# Fitting a nanobody to an oily helix with acidic edges

The target is the HMA domain-containing protein from Candidatus Dojkabacteria bacterium; the sequence used here may be only one domain of it. Its binding site poses a mixed chemical problem. Ala14, Met17, Leu18 and Ile21 of the target form an oily patch on a helix, which calls for a close hydrophobic fit. Beside them sit the target's Glu22 and Glu25, two negative charges that a binder must pair, or at least accommodate. Target residues Asn26, Lys57, Asp66 and Asn67 add more polar and charged groups around the patch.

Target sequence: MEKTIKVNGMHCNACVMLIRIELEENGFEKNIDSINLLEDNKGQVKVINIKDEDETKIISLINNLDNYEVI

The binder is a nanobody, a single antibody domain that usually makes most of its contacts through three loops, CDR1 to CDR3. Residues are numbered sequentially along each chain.

Starting nanobody sequence: QVQLQESGGGLVQAGGSLRLSCAVSGIPAGNYVGYWYRQAPGKQRELVAIILRDGDTGYADSAKGRFTISRDNTKNTVYLQMDNLKPEDTAVYYCNARSGRVHYWGQGTQVTVSS

Structure prediction before any mutation:
């Protein structure tokens, strides 16, 4: 299963690095397809080869970081 | 036992500089991602800078061009050089080291920038 997760609060390279590390250290390193900045303080996290329960966990990991919100 | 000890905070006039240090013990140099966060009164804690295990760095927009994160592996210490300081930089600055799934926090150091 593939998913594109939209995230509010992403402005800069540090945001990309922070989210990437959070996912990697929680066992999702091979599931990260890309993490990119978008306009208007937004970004997207594209994940591959995940199950439905993994999507929920990934969203929770991002929402638990300071100043980021999955849309 | 992992410990993070911040130092280098204080009172400085706008336009001035400070260098924060975070001495890390209990984790080998190069085995953690280093972070600086700050929290101003009445505000949410925010990321300032990040340094990866390989030395790559990232900065929040508020810090870019004025602050530099670095690490000295021989001293196992993470630094934040802060230049051209502004009153809005006034906050408690926290270092954080991440090893695996665990984040370790320092107790913070106060930086106060007067006009």
């Amino acid at each position: 299963m593939e998913k594109t997760i939209k995230v509010n609060g992403m402005h800069c390279n540090a945001c990309v690095m922070l989210i990437r590390i959070e996912l990697e250290e929680n066992g999702f390193e091979k599931n990260i397809d890309s993490i990119n900045l978008l306009e208007d303080n937004k970004g997207q996290v594209k994940v591959i080869n995940i199950k439905d329960e993994d999507e929920t966990k990934i969203i929770s990991l991002i929402n638990n970081l300071d100043n980021y919100e999955v849309i | 036992q992992v410990q993070l000890q911040e130092s280098g905070g204080g009172l400085v006039q706008a336009g001035g500089s400070l260098r924060l240090s975070c001495a890390v013990s209990g984790i080998p140099a190069g085995n953690y991602v280093g972070y600086w966060y700050r929290q101003a009164p009445g505000k949410q804690r925010e990321l300032v800078a990040i340094i990866l295990r390989d030395g790559d760095t990232g900065y929040a927009d508020s810090a870019k061009g004025r602050f530099t994160i670095s690490r000295d592996n021989t001293k196992n210490t993470v630094y934040l050089q802060m230049d051209n300081l502004k009153p809005e930089d006034t906050a408690v600055y926290y270092c954080n080291a991440r090893s695996g799934r665990v984040h370790y926090w320092g107790q913070g150091t106060q930086v106060t920038v007067s006009s």

In the starting model, the nanobody's Val33 and Tyr35 (CDR1), Leu47 (framework), and Ile50 and Leu52 (CDR2) cover the oily patch. Its Arg53 (CDR2) and Arg98 (CDR3) form salt bridges with the target's Glu25 and Glu22, respectively. Framework Arg45 pairs with the target's Asp66, and its backbone hydrogen-bonds to Asn67.

All of these structures and outcomes are computed, not measured: each change in binding reflects how a structure prediction model scored that variant's interface. Every mutant is compared with the baseline, the best design at that point, and replaces it only if it is superior by the score.

## Ile50→Trp

This CDR2 mutation, Ile50→Trp, is predicted to destabilize the complex strongly. In the baseline, the nanobody's Ile50 sat against the target's Ala14, Met17 and Leu18, in the middle of the oily patch. The model could not place Trp50 with confidence, so there are no new contacts to compare. Tryptophan is hydrophobic too, but much larger, and probably too big for the space that isoleucine filled. The baseline kept Ile50.

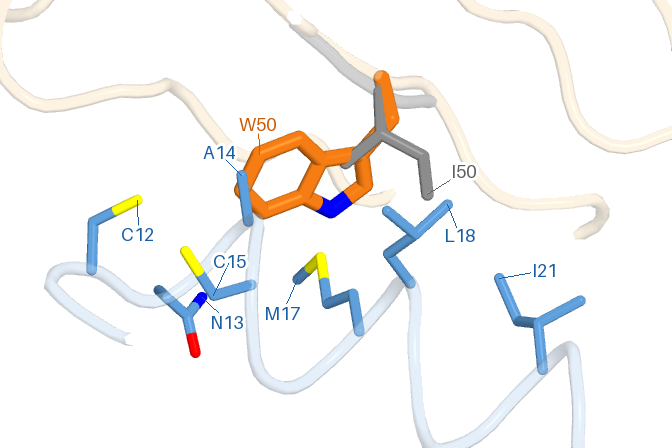
Close-up of Ile50→Trp laid onto the baseline's pose, with the old side chain in gray, the new one in orange and target residues, including Ala14, Met17 and Leu18, in blue. In every panel, a dashed line is a polar contact in that particular model; only those that persist from model to model count as bonds in the text.

## Leu52→Trp

Replacing Leu52, also in CDR2, with Trp gave a mutant predicted to bind much more weakly. Leu52 had rested against the target's Met17 and Ile21, at the other end of the patch from Ala14. No reliable position was predicted for Trp52. Size is again the likely problem, since the change keeps the hydrophobic character but adds a bulky double ring. Leu52 stayed.

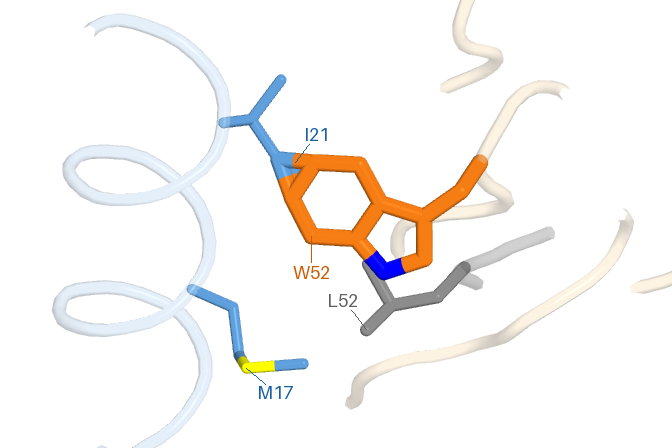
Close-up of Leu52→Trp beside the target's Met17 and Ile21.

## Ile50→Val

Ile50→Val was inferior by the score, though not as drastically as the tryptophan mutants. Valine is isoleucine with one carbon fewer, so this is about as gentle as a mutation at this position can be. The nanobody's Ile50 had touched the target's Ala14, Met17 and Leu18; the model was unsure where Val50 would sit. A plausible reading is that the shorter side chain fills the patch less completely. The baseline was unchanged.

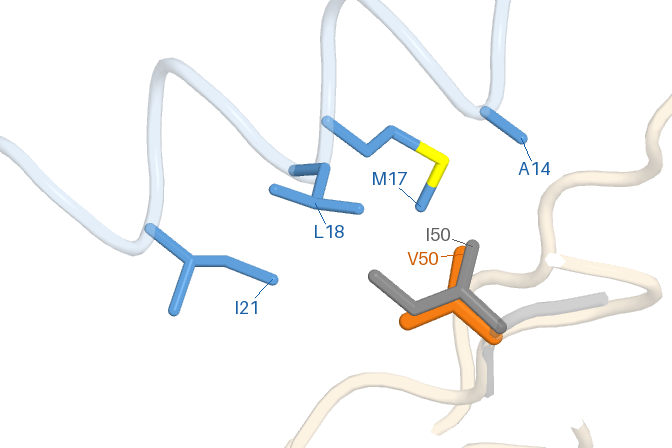
Close-up of Ile50→Val near the target's Ala14, Met17, Leu18 and Ile21.

## Gly100→Leu

In CDR3, Gly100→Leu is predicted to weaken binding. Glycine has no side chain, and Gly100 made only marginal contact with the target's Glu25. Leu100 had no dependable placement in the model. Leucine brings oily bulk close to a charged glutamate, which may be a poor match, although the contacts cannot confirm it. Gly100 was retained.

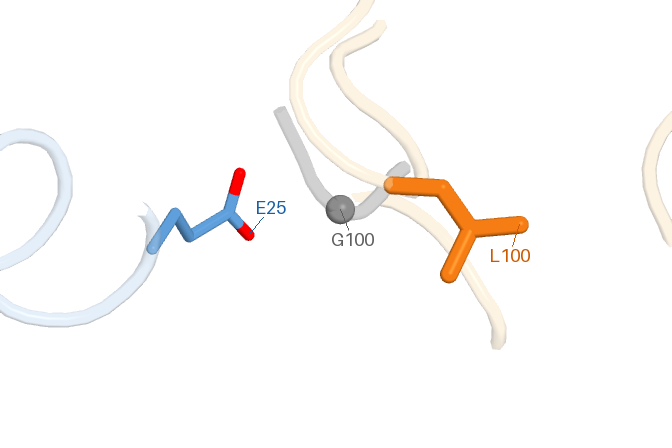
Close-up of Gly100→Leu next to the target's Glu25.

## Ile50→Arg

Putting a positive charge at the center of CDR2, with Ile50→Arg, is predicted to destabilize the complex severely. Ile50's neighbors on the target, Ala14, Met17 and Leu18, are all uncharged and largely hydrophobic. Arg50 could not be positioned confidently. Arginine is long and charged, and none of those three neighbors offers a negative charge to pair with it, so the loss is unsurprising. Ile50 remained in the baseline.

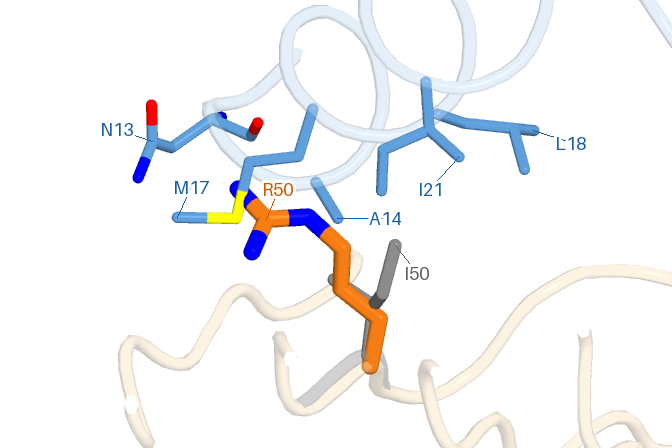
Close-up of Ile50→Arg laid onto the baseline's pose, with target residues including Ala14, Met17 and Leu18.

## Asp56→Ser

Asp56→Ser, further along CDR2, left the predicted binding about the same. The nanobody's Asp56 had only grazed the target's Met17, and Ser56 did likewise. The mutation removes a negative charge, but the charge had no modelled partner on the target, so little was probably at stake. With no clear gain, the baseline kept Asp56.

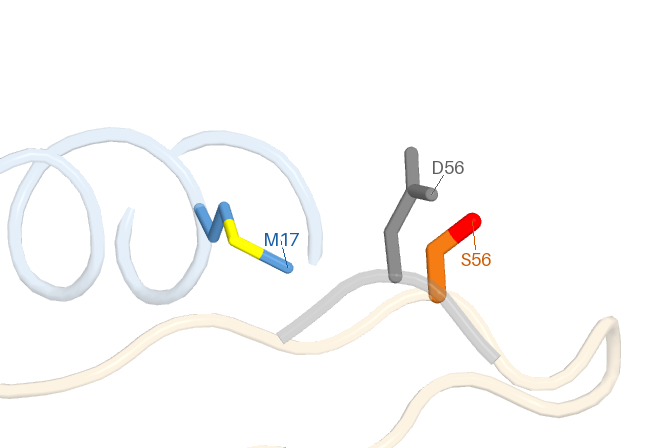
Close-up of Asp56→Ser near the target's Met17.

## Ile50→Ala

Cutting the side chain back further, Ile50→Ala is predicted to make binding weaker. Alanine remains hydrophobic but is far smaller than isoleucine, which had reached the target's Ala14, Met17 and Leu18. The model offered no firm position for Ala50. As with valine, the likeliest cause is lost hydrophobic contact. Ile50 was kept.

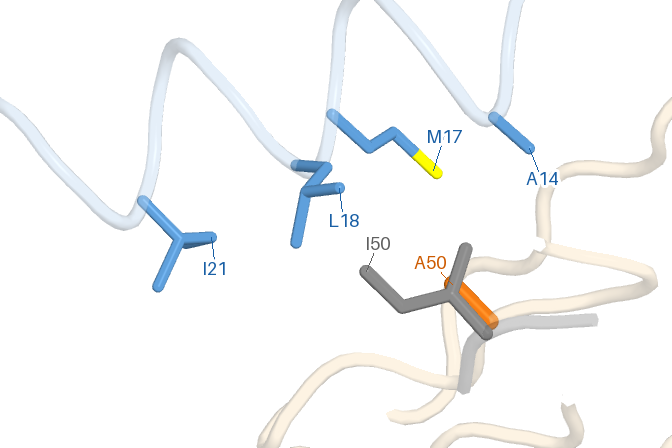
Close-up of Ile50→Ala near the target's Ala14, Met17, Leu18 and Ile21.

## Arg53→Tyr

Arg53→Tyr made no real difference to the score. In the baseline, the nanobody's Arg53 formed a salt bridge with the target's Glu25. Tyr53 gave up that charge pairing but made a hydrogen bond to the same glutamate. Elsewhere, the backbone of the nanobody's Tyr59 gained a hydrogen bond to the target's Asn13. These new polar contacts may have offset the lost salt bridge. Being level was not enough to replace the baseline, so Arg53 stayed.

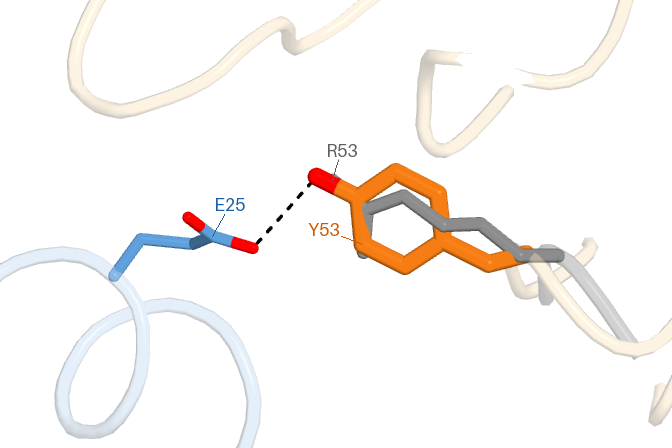
Close-up of Arg53→Tyr facing the target's Glu25.

## Leu52→Phe

Leu52→Phe is predicted to cost the complex a great deal of stability. Phenylalanine is smaller than tryptophan, but still a rigid aromatic ring where leucine had been touching the target's Met17 and Ile21. Its position, too, was uncertain in the model. Together with Leu52→Trp, this suggests that the spot does not readily accept an aromatic side chain. The baseline held on to Leu52.

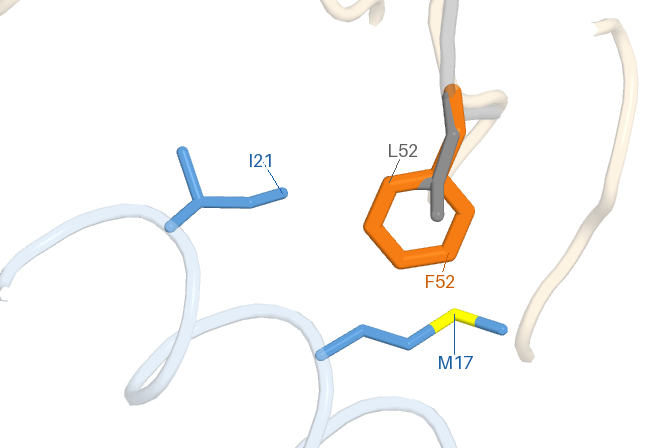
Close-up of Leu52→Phe laid onto the baseline's pose, beside the target's Met17 and Ile21.

## Gly58→Tyr

At the far end of CDR2, Gly58→Tyr scored about level with the baseline. Gly58 had made only slight contact with the target's Ala14 and Met17, whereas Tyr58 lay firmly against both. The larger contact brought no predicted benefit, and the contacts do not show what canceled it out. Gly58 was kept.

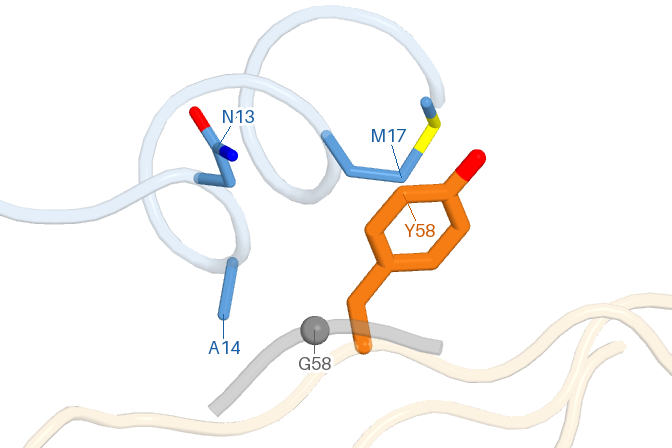
Close-up of Gly58→Tyr near the target's Asn13, Ala14 and Met17.

## Ile50→Tyr

Ile50→Tyr proved far inferior by the score. Tyrosine combines an aromatic ring with a polar hydroxyl, in place of the compact, wholly hydrophobic side chain that had met the target's Ala14, Met17 and Leu18. No trustworthy pose emerged for Tyr50. Its size probably counts against it, as with tryptophan, and the hydroxyl may add to the difficulty. Ile50 carried on in the baseline.

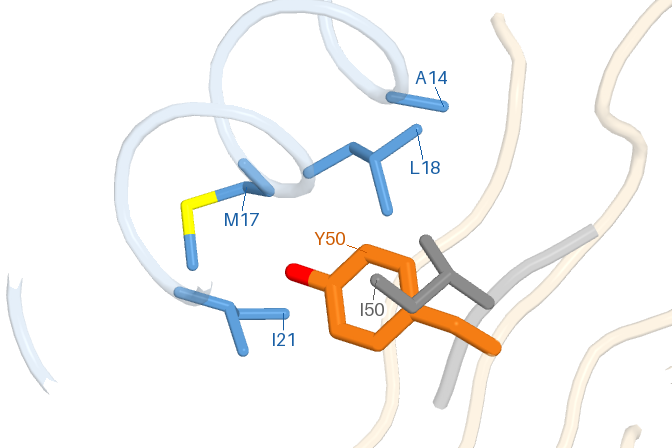
Close-up of Ile50→Tyr near the target's Ala14, Met17, Leu18 and Ile21.

## Gly58→Ser

The small change Gly58→Ser is predicted to weaken the complex. Gly58 had brushed the target's Ala14 and Met17, and the model did not settle on a position for Ser58. Bulk alone cannot be the reason, because the much larger tyrosine was tolerated here. The contacts leave this result unexplained. Gly58 stayed in place.

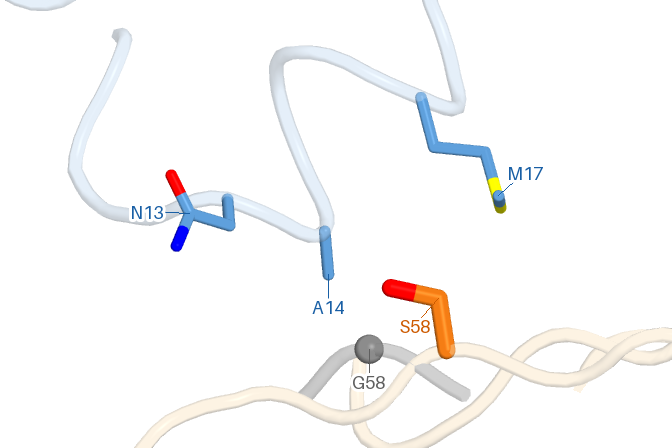
Close-up of Gly58→Ser near the target's Asn13, Ala14 and Met17.

## Arg98→Phe

In CDR3, Arg98→Phe is predicted to stabilize the complex by a large margin. The nanobody's Arg98 had lain against the target's Glu22 and Glu25 and formed a salt bridge with Glu22. Phe98 gave up that salt bridge but still touched both glutamates, and it added contact with the target's Ile21. A likely explanation is that the aromatic ring gains more from the oily patch than the charge gained from Glu22. Phe98 entered the baseline.

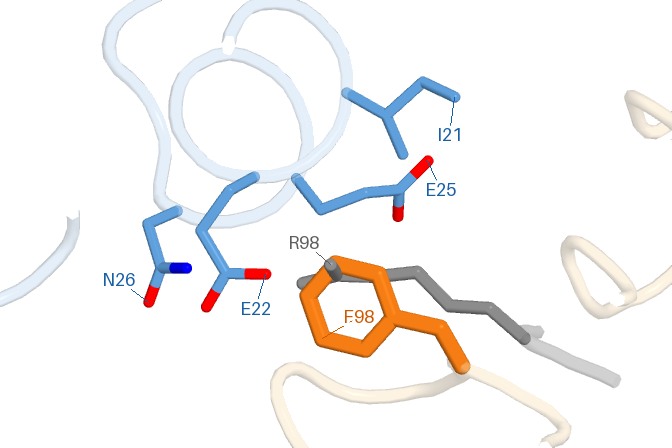
Close-up of Arg98→Phe near the target's Ile21, Glu22, Glu25 and Asn26.

## Arg101→Lys

With Phe98 in place, Arg101→Lys left the score essentially unmoved. Both the arginine and the lysine at this CDR3 position rested against the target's Asn26. Both are long and positively charged, which probably explains why they are interchangeable here. The baseline kept Arg101.

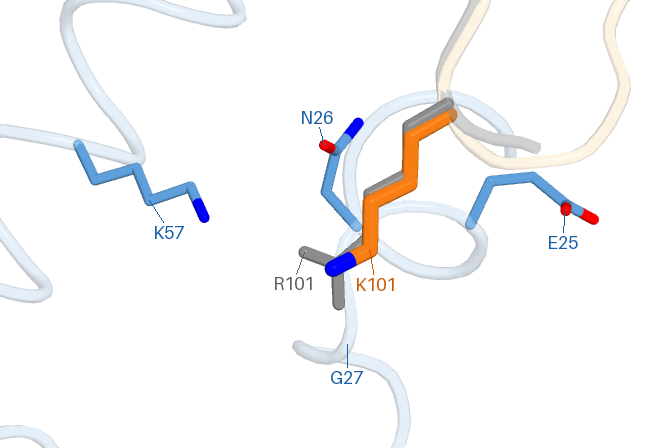
Close-up of Arg101→Lys near the target's Glu25, Asn26, Gly27 and Lys57.

## Arg101→Tyr

Arg101→Tyr, by contrast, is predicted to bind far more weakly. The mutation replaces a flexible, charged chain with an aromatic ring, and the contact with the target's Asn26 could no longer be modelled with confidence. Since lysine was accepted, the position seems to favor a long, positively charged side chain, though its modelled contacts do not show why the charge would matter. Arg101 was retained.

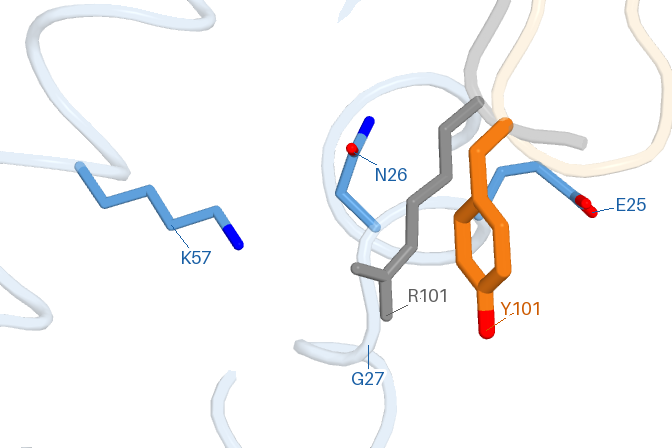
Close-up of Arg101→Tyr near the target's Glu25, Asn26, Gly27 and Lys57.

## Leu52→Thr

Leu52→Thr is predicted to make the nanobody bind more tightly, a plain gain rather than a dramatic one. Leu52 had been in good contact with the target's Met17 and Ile21, while the smaller, more polar Thr52 only skimmed them. Fewer contacts do not explain a better score, so the cause remains open. Thr52 joined Phe98 in the baseline.

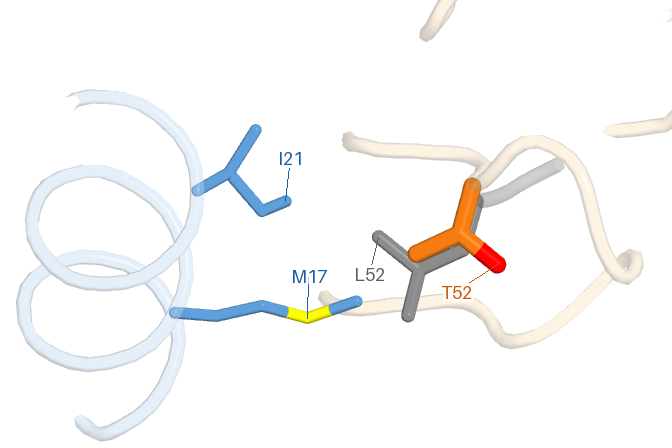
Close-up of Leu52→Thr beside the target's Met17 and Ile21.

## Ile50→Asn

Ile50→Asn is predicted to be strongly destabilizing. In the updated baseline, the nanobody's Ile50 lay against the target's Met17 and Leu18. Asparagine is polar and could not be placed reliably. An amide group facing two hydrophobic side chains is a likely mismatch. Ile50 therefore remained.

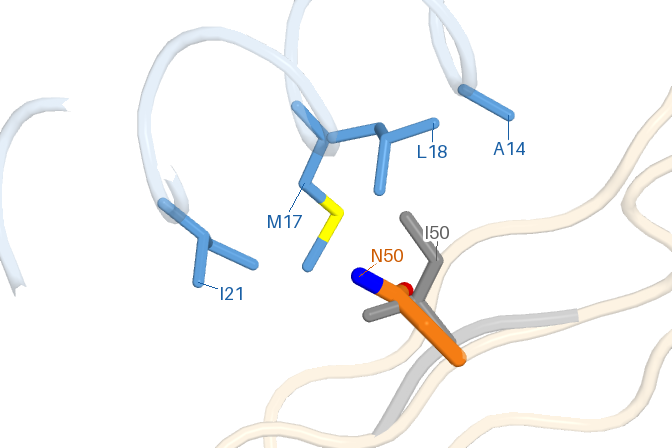
Close-up of Ile50→Asn laid onto the baseline's pose, with target residues including Met17 and Leu18.

## The best design

The best design carries two mutations, Arg98→Phe and Leu52→Thr, and is predicted to bind far more tightly than the starting nanobody. Its modelled interface is confident, and now includes a hydrogen bond between the nanobody's His103 and the target's Glu22.

Final nanobody sequence: QVQLQESGGGLVQAGGSLRLSCAVSGIPAGNYVGYWYRQAPGKQRELVAIITRDGDTGYADSAKGRFTISRDNTKNTVYLQMDNLKPEDTAVYYCNAFSGRVHYWGQGTQVTVSS

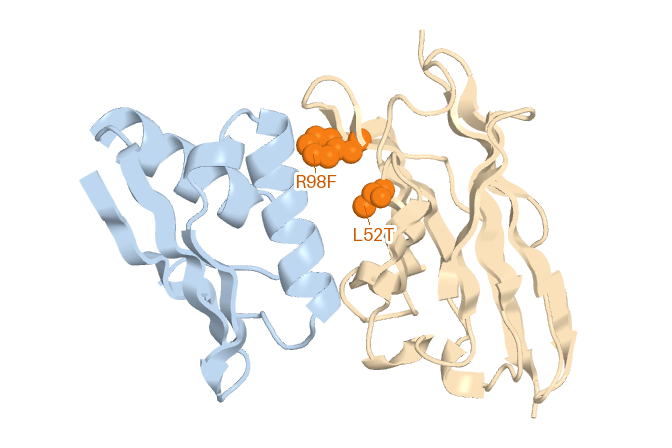
The whole final complex, with the target in pale blue, the nanobody in pale orange and the side chains that differ from the start as orange spheres.

## What this target wants from a binder

The predictions favor a compact, purely hydrophobic side chain at the center of CDR2, against the target's Met17 and Leu18. Isoleucine at position 50 outscored everything tried there: smaller valine and alanine, larger tryptophan and tyrosine, and polar or charged asparagine and arginine.

Position 52, near the target's Met17 and Ile21, looks different. Threonine was preferred to leucine, while tryptophan and phenylalanine are best avoided. The aromatics were tested before Phe98 was present, however, and threonine after, so the comparison is not perfectly even.

In CDR3, the predictions favor an aromatic phenylalanine at position 98, where it reaches the target's Ile21 while lying along Glu22 and Glu25. A salt bridge to Glu22 was worth less there. At position 101, beside the target's Asn26, a long positive side chain is favored and tyrosine is not, even though the target's Lys57 is a like charge nearby.

Glu25 can be met in more than one way, since arginine and tyrosine at position 53 scored about the same. Glycine is the safer choice at position 100, where leucine did worse, and at position 58, where serine did worse and tyrosine gained nothing. Position 56 seems to matter little, at least between aspartate and serine.

Val33, Tyr35, Arg45 and Leu47 of the nanobody also hold modelled contacts in the final design. They were never varied, so keeping them is a sensible default rather than a tested lesson.